# Nanobody design against a Vibrionaceae ParE-like toxin

The target is a ParE-like toxin domain-containing protein from Vibrionaceae, and the sequence shown may cover just one domain.

Target sequence: MGKHLSIKIGNLPRTFKKSLSGMPPEIAKKARNITQQIASGTPTGEFEAKRLTINRKVLSFKIGSRYRMLMAETPNGIEPWMCCSHEDYNKIYMRISTS

Starting nanobody: QVQLVETGGGLVQPGGSLRLSCTASGFTFFLYGMNWVRQAPGKGLEWLSGIESLTGDTYYADSVKGRFTISRDNAKNTLYLQMNSLQPDDTAVYFCAKDAHVAGDNPGDLSGLAYWGQGTQVTVSS

Predicted starting complex, target first:
Amino acid sequence: MGKHLSIKIGNLPRTFKKSLSGMPPEIAKKARNITQQIASGTPTGEFEAKRLTINRKVLSFKIGSRYRMLMAETPNGIEPWMCCSHEDYNKIYMRISTS
Amino acid sequence: QVQLVETGGGLVQPGGSLRLSCTASGFTFFLYGMNWVRQAPGKGLEWLSGIESLTGDTYYADSVKGRFTISRDNAKNTLYLQMNSLQPDDTAVYFCAKDAHVAGDNPGDLSGLAYWGQGTQVTVSS
Repeated sequence: MGKHLSIKIGNLPRTFKKSLSGMPPEIAKKARNITQQIASGTPTGEFEAKRLTINRKVLSFKIGSRYRMLMAETPNGIEPWMCCSHEDYNKIYMRISTS
Repeated sequence: QVQLVETGGGLVQPGGSLRLSCTASGFTFFLYGMNWVRQAPGKGLEWLSGIESLTGDTYYADSVKGRFTISRDNAKNTLYLQMNSLQPDDTAVYFCAKDAHVAGDNPGDLSGLAYWGQGTQVTVSS
């Protein structure tokens, strides 16, 4: 993907930051690093981002073996959404699929 | 073009109920948190309630908690506000508003909202 992060790193949304504070420190560190690199222009494909089959505007990044980071493609660019456990991802998946 | 159209306002007696609707178009509705805000005559904007996109979590201002219920139907691109036990000081123009970003900001912070509807008038009087 050639799209850029639509929000500057210093202005990350509160709910995204809150989701990181609930992660193990090494997971939060990796998520922030990926987000910073995307904000600096690195294509999402370098992190093996996958579009969800159920809704292709949602990008999923595997972080470690048991966590994911989600971003959304909007008309203004890619926006960070949340970092979550695999278990929480399943709940989110159901909500995305009903749209 | 983002459009938000509120309906369902009107004149109601104290203690009455109304259900407001907000039909959205021009953006991917399920990605964004949605909010209700009101403006009473001669007063500033007051945030009333918000509902998150992913979790469906709801938030309420103290002034309406227990009386108002926010909900959404993503299949219909519609946001709702059920208002019960209405009192004269609930008289206002009610707006729906879209969160500016898919990950929301602080609940109740108007600076995190973008795009407002035209509003619908609610008048509570005997």

The site spans a strand surface around target A72, E79, W81 and M82, a basic helical stretch from R14 to K18, a second helical patch at I92, R95 and I96, and neighboring loops. Numbering runs sequentially along each chain, without an antibody scheme. All structures and binding effects here are computed, and none has been tested experimentally.

Each variant is compared with the baseline, the best design up to that point.

## F30I+L31F

Swapping in F30I+L31F is predicted to make the nanobody a stronger binder. In CDR1, L31 touches only target W81, whereas F31 also reaches K57, V58 and A72. The smaller I30 keeps target I96 but gives up N55 and S99. In CDR3, A103 gains backbone hydrogen bonding to target T15, and P107 meets target R14.

The phenyl ring plausibly fills the strand surface better, although this pair alone cannot apportion the credit. Both swaps enter the baseline.

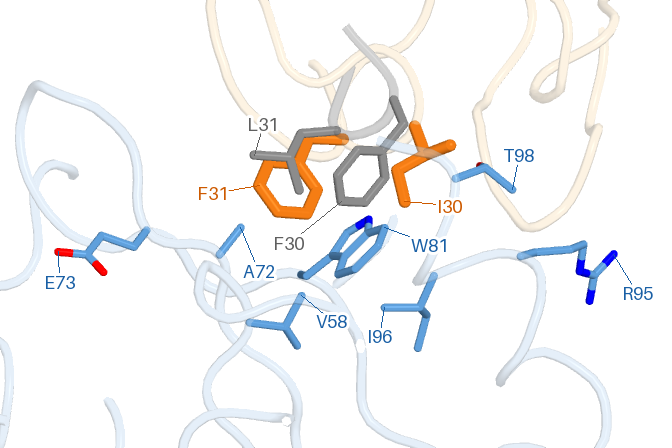
F30I+L31F, with old side chains in gray, new ones in orange and target residues, including V58, A72, W81 and I96, in blue. The close-ups each come from a single predicted structure, whose polar contacts are dashed; some don't hold up in repeat predictions, and the text doesn't count them.

## G104D

When G104D is introduced, the complex is predicted to be tighter. The CDR3 glycine makes a backbone-to-backbone hydrogen bond with target R14. Aspartate also bonds to that backbone and adds packing against target P13. Binder E52 gains a salt bridge to target K18, while binder A103 gains a backbone bond to target F16 and leaves P13.

An acidic side chain may suit this basic stretch and help seat the loop. D104 is carried forward.

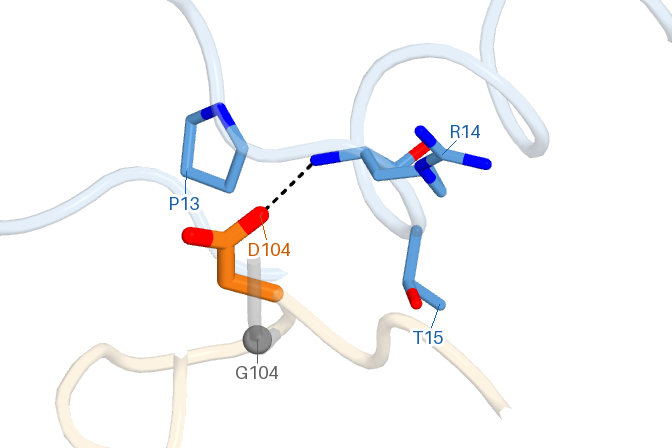
G104D beside target P13, R14 and T15.

## D105N

The predicted binding outlook for D105N is positive. In CDR3, D105 hydrogen-bonds to target T15, whereas N105 uses its backbone to bond to target R14. That arginine also gains a salt bridge from binder E52 and regains the packing from binder P107 lost with the previous swap.

Removing a negative charge next to D104 may let the loop settle better around the arginine. N105 joins the baseline.

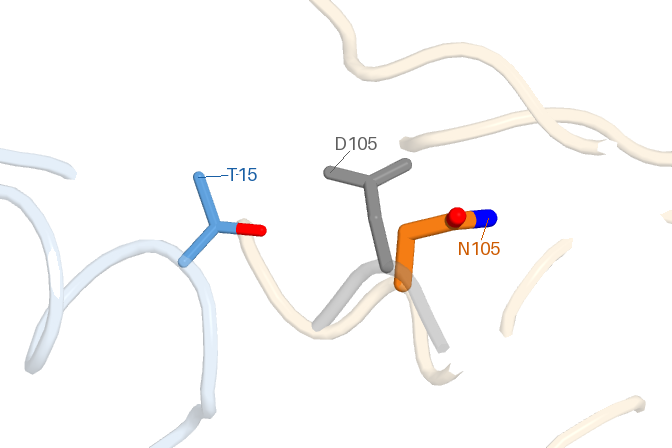
D105N beside target T15.

## F31N

Swapping in F31N is expected to leave a much weaker binder. Asparagine keeps contact with target W81 and hydrogen-bonds to N55, but loses the ring's packing against K57, V58 and A72. Binder T28 also loses its hydrogen bond to target K57. A new polar contact seems poor compensation for broad nonpolar coverage, and F31 stays.

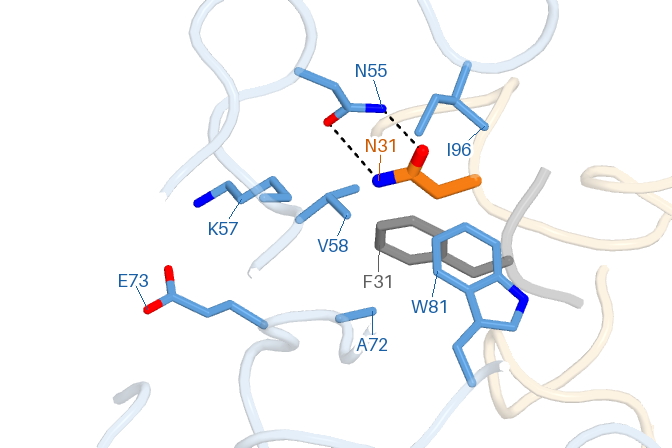
F31N among target N55, K57, V58, A72 and W81.

## V102Y+N105H

When V102Y+N105H is introduced, the modeled complex is far weaker. In the baseline CDR3, V102 sits against target A72, E79 and W81 and bonds to E79 through its backbone, while the N105 backbone bonds to target R14.

The variant cannot be placed reliably, so its contacts are unknown. Tyrosine may be too large for the valine's space, but neither swap can be blamed individually. Both are dropped.

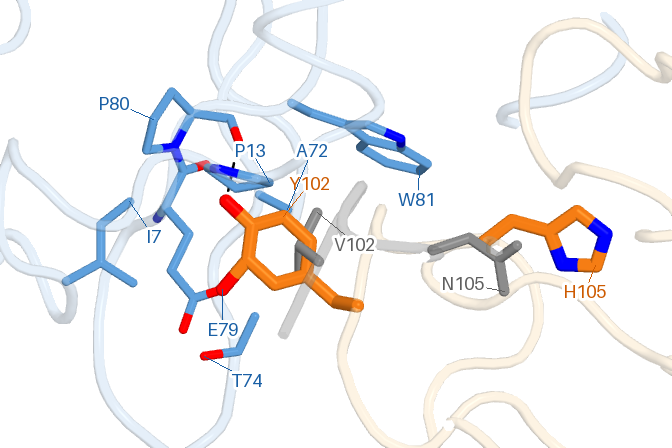
V102Y+N105H, shown with target residues including P13, A72, E79 and W81.

## F31Y

For F31Y, the computed binding outlook is strongly negative. Tyrosine retains target A72 and W81, adds T74 and hydrogen-bonds to the K57 backbone, but no longer packs against K57 or V58. Binder T28, E52 and S53 lose polar links to target K57, K18 and W81, respectively.

Accommodating the hydroxyl probably shifts the ring and disturbs the wider interface. The baseline keeps F31.

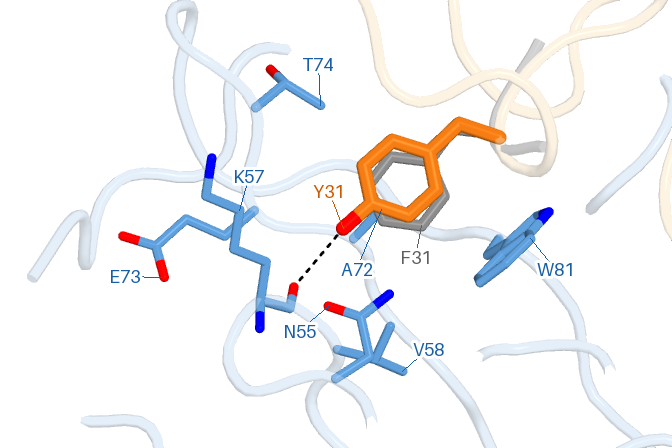
F31Y among target K57, V58, A72, T74 and W81.

## I30Y

Swapping in I30Y is predicted to give about an equally good binder. I30 in CDR1 now touches target W81 and I96. Tyrosine keeps both, reaches S99 and hydrogen-bonds to N55, while binder T28 loses its bond to target K57. The gains and losses may cancel at a position with room for a larger residue. I30 remains.

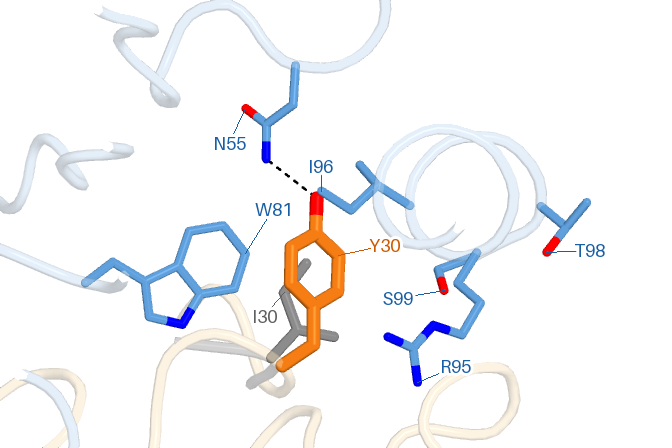
I30Y near target N55, W81, I96 and S99.

## N106G

With N106G introduced, the complex is expected to be weaker. N106 in CDR3 rests against target R14, which glycine hardly reaches. The arginine trades its salt bridge with binder E52 for one with binder D104, and binder L54 loses target I92. The asparagine may help hold the arginine in a favorable position, and it is retained.

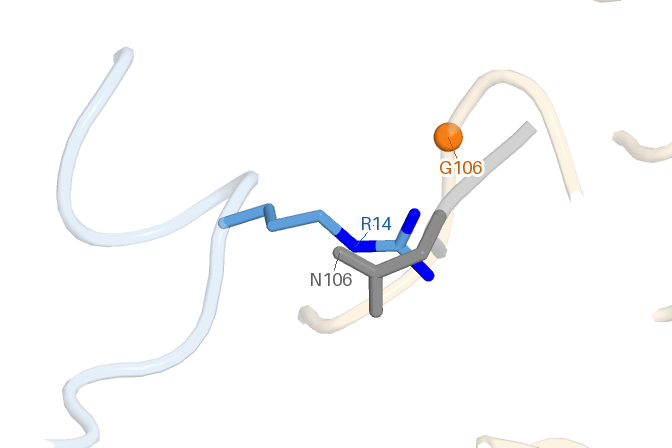
N106G beside target R14.

## L54K

The predicted outlook for L54K is sharply negative. This CDR2 leucine lies across target W81, M82 and I92, and lysine keeps only M82. A flexible, charged side chain is probably a poor match for that hydrophobic patch. The swap is discarded.

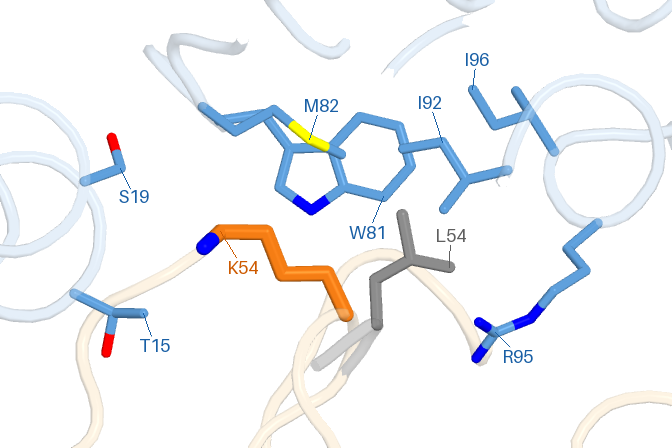
L54K near target W81, M82, I92 and R95.

## N106S

Swapping in N106S is predicted to weaken the binder. Serine replaces the packing against target R14 with a hydrogen bond. As with glycine, the arginine's salt bridge moves from binder E52 to D104, and here binder N105 also loses its backbone bond to it.

Both smaller residues produce a similar rearrangement, suggesting that asparagine's bulk matters more than an added hydrogen bond. N106 stays.

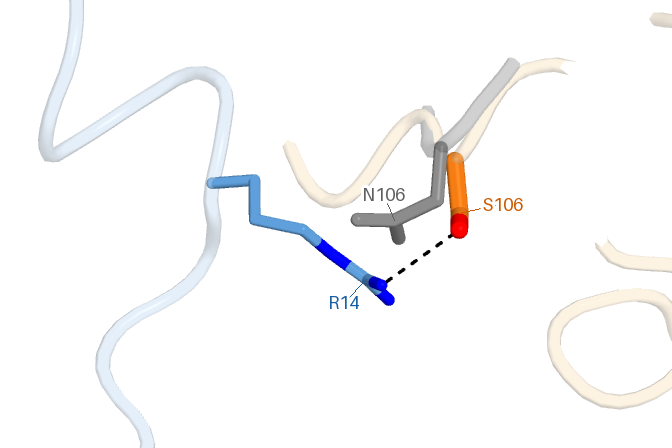
N106S beside target R14.

## F31W+N105S

When F31W+N105S is introduced, the computed complex is much weaker. Baseline F31 fits against target K57, V58, A72 and W81, and the N105 backbone bonds to target R14. No dependable binding geometry emerges for the variant. The indole may overfill the phenyl site, but its effect cannot be separated from the serine's. Neither swap is kept.

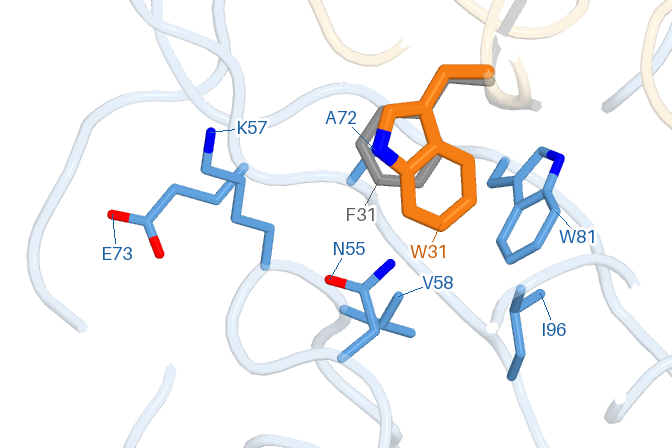
F31W among target K57, V58, A72 and W81.

## V102N

V102N has a strongly negative predicted binding outlook. It puts a polar amide where valine packs against target A72, E79 and W81. The variant's placement is too uncertain to assign new contacts, though the cost of burying an amide against a largely nonpolar surface is a reasonable explanation. V102 remains.

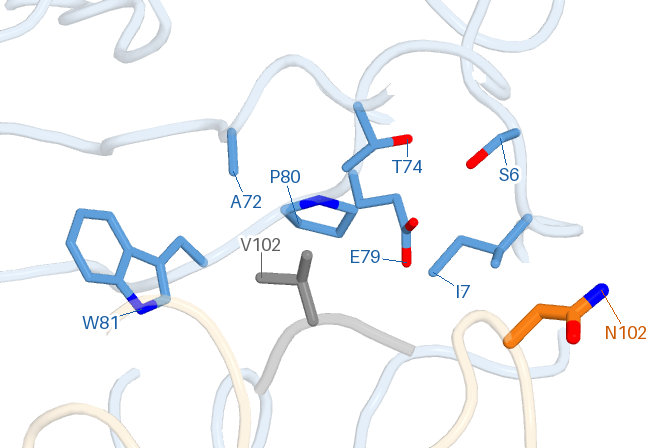
V102N overlaid on the baseline pose, near target A72, T74, E79 and W81.

## V102W

Swapping in V102W is expected to produce a far weaker binder. Tryptophan is hydrophobic, yet valine's fit against target A72, E79 and W81 gives way to a complex that cannot be modeled with confidence. Together with V102N, this suggests that the position needs both small size and nonpolar character. The baseline is unchanged.

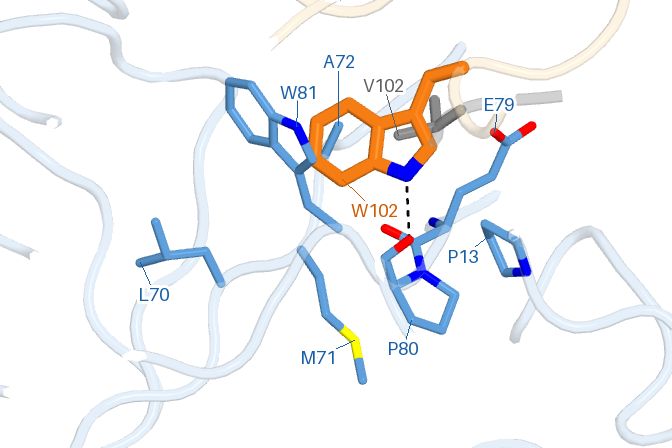
V102W among target L70, M71, A72, E79 and W81.

## Y32Q

Once Y32Q is introduced, the predicted complex is much weaker. Y32 in CDR1 only grazes target T74 and E79, and the glutamine variant has no trustworthy placement. Those light contacts do not explain so large a loss. The ring may instead support the nanobody's own loops, and it is kept.

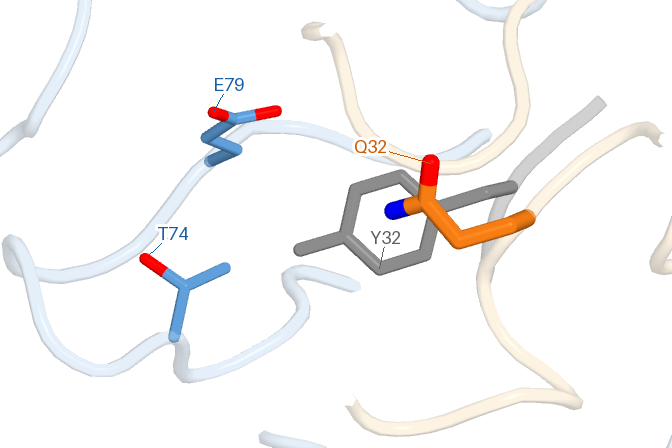
Y32Q near target T74 and E79.

## F31L

The modeled binding outlook for F31L is negative. Restoring the starting leucine preserves contact with target A72 and W81 but gives up K57 and V58. Binder T28 loses its bond to target K57, and binder E52 its salt bridge to target K18.

This single reversion supports a contribution from F31 itself. Leucine costs less than asparagine or tyrosine, perhaps because it brings no polar group into the site. F31 stays.

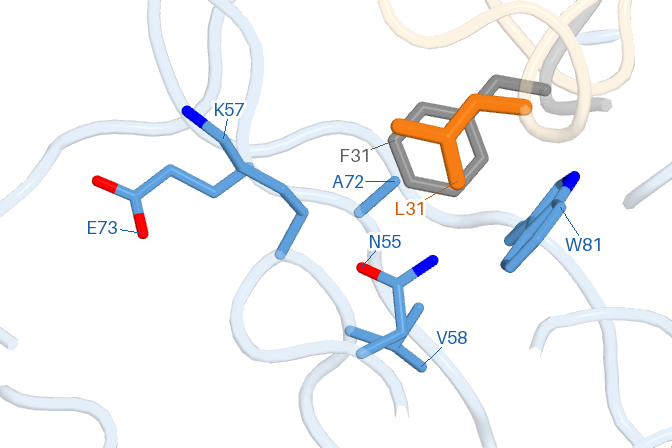
F31L among target K57, V58, A72 and W81.

## D104P

Swapping in D104P is predicted to leave a much weaker binder. Aspartate's packing against target P13 and its hydrogen bond to the R14 backbone disappear, with proline only brushing R14. Binder E52 also loses target T15 and K18. Proline's side chain cannot hydrogen-bond, and its ring may force an unsuitable turn in CDR3. D104 is retained.

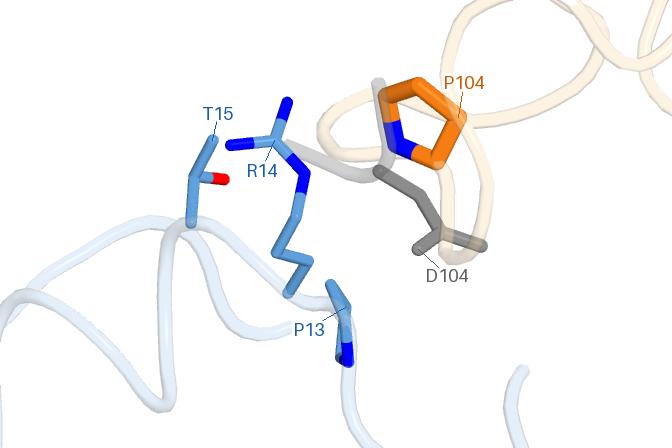
D104P beside target P13, R14 and T15.

## L54I

When L54I is introduced, the complex is computed to be tighter. Isoleucine touches the same target residues as leucine, W81, M82 and I92, while binder S53 loses a hydrogen bond to W81. The contacts do not account for the gain, though branching nearer the backbone may fit the patch better. I54 enters the baseline.

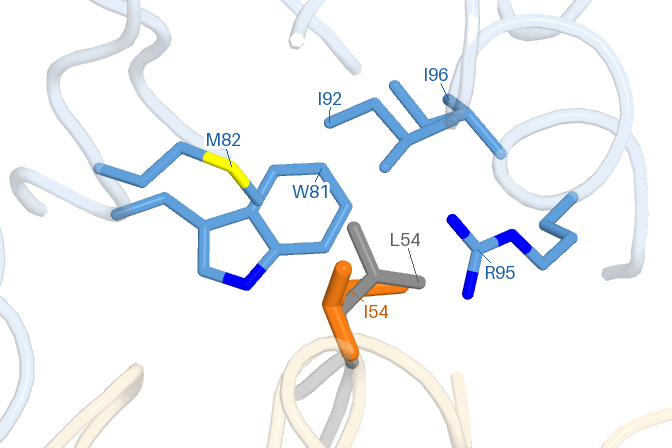
L54I against target W81, M82 and I92.

## H101K

The expected binding outlook for H101K is roughly neutral. Histidine in CDR3 touches target I7 and hydrogen-bonds to E79, whereas lysine keeps only the I7 contact. That hydrogen bond may contribute little, or lysine's charge may compensate for it. H101 stays.

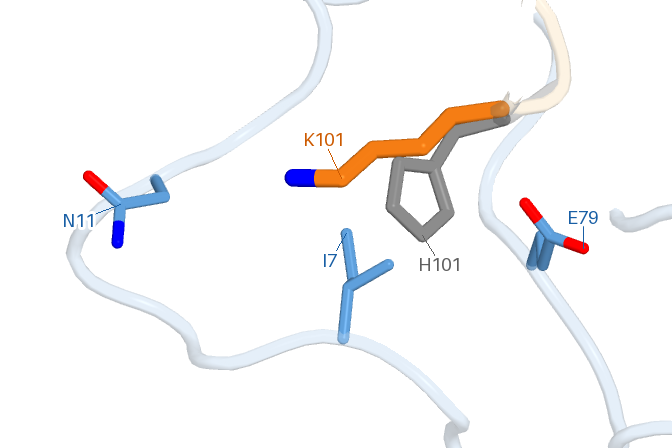
H101K near target I7, N11 and E79.

## N106G

Swapping N106G into the current baseline is predicted to weaken binding, as it did earlier. Glycine again nearly loses contact with target R14, which also loses its salt bridge with binder E52 and its bond to the binder N105 backbone. New hydrogen bonds to target T15 and R14 apparently fail to compensate. The repeat supports a role for asparagine in positioning the arginine, and N106 is kept.

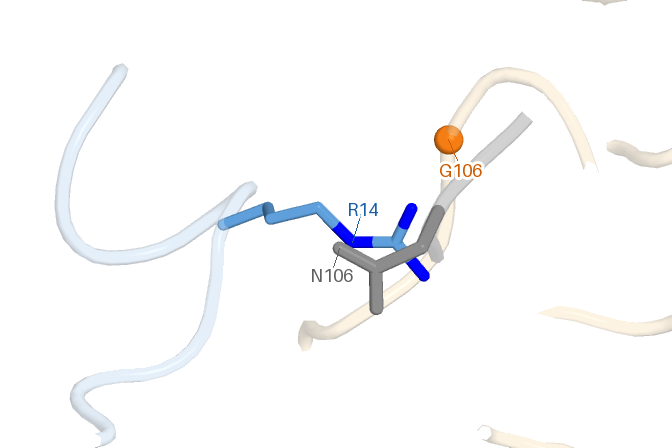
N106G next to target R14.

## The final design

The best design overall carries F30I+L31F+L54I+G104D+D105N. It is predicted to bind far better than the starting nanobody, and its interface is modeled with confidence.

Final sequence: QVQLVETGGGLVQPGGSLRLSCTASGFTFIFYGMNWVRQAPGKGLEWLSGIESITGDTYYADSVKGRFTISRDNAKNTLYLQMNSLQPDDTAVYFCAKDAHVADNNPGDLSGLAYWGQGTQVTVSS

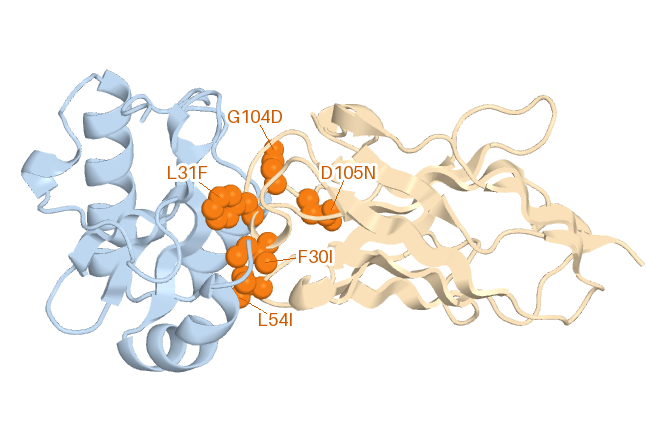
The final complex, with the target in pale blue, the binder in pale orange and side chains that differ from the start as orange spheres.

## What this target wants from a binder

The predictions favor closely fitted nonpolar side chains around target W81. That means phenylalanine at binder position 31, a compact valine at 102 and an aliphatic residue at 54, preferably isoleucine. Binder Y32 is also worth preserving despite its slight direct contact.

Along the target's basic helix, the models favor a polar network. Binder E52 forms salt bridges to target R14 and K18, and binder D57 and Y59 also engage K18, although none of these three binder positions was varied. In CDR3, A103 bonds to the backbone of target T15 and F16. The preferred residues after it are aspartate at 104, neutral asparagine at 105 and asparagine at 106, which joins P107 against target R14.

Binder positions 30 and 101 appear more tolerant, each accepting an alternative with little predicted change. The predictions argue against polar groups at 31, bulk or polarity at 102, lysine at 54, proline at 104 and smaller residues at 106. At 31 and 106, a new hydrogen bond does not make up for lost packing in the models.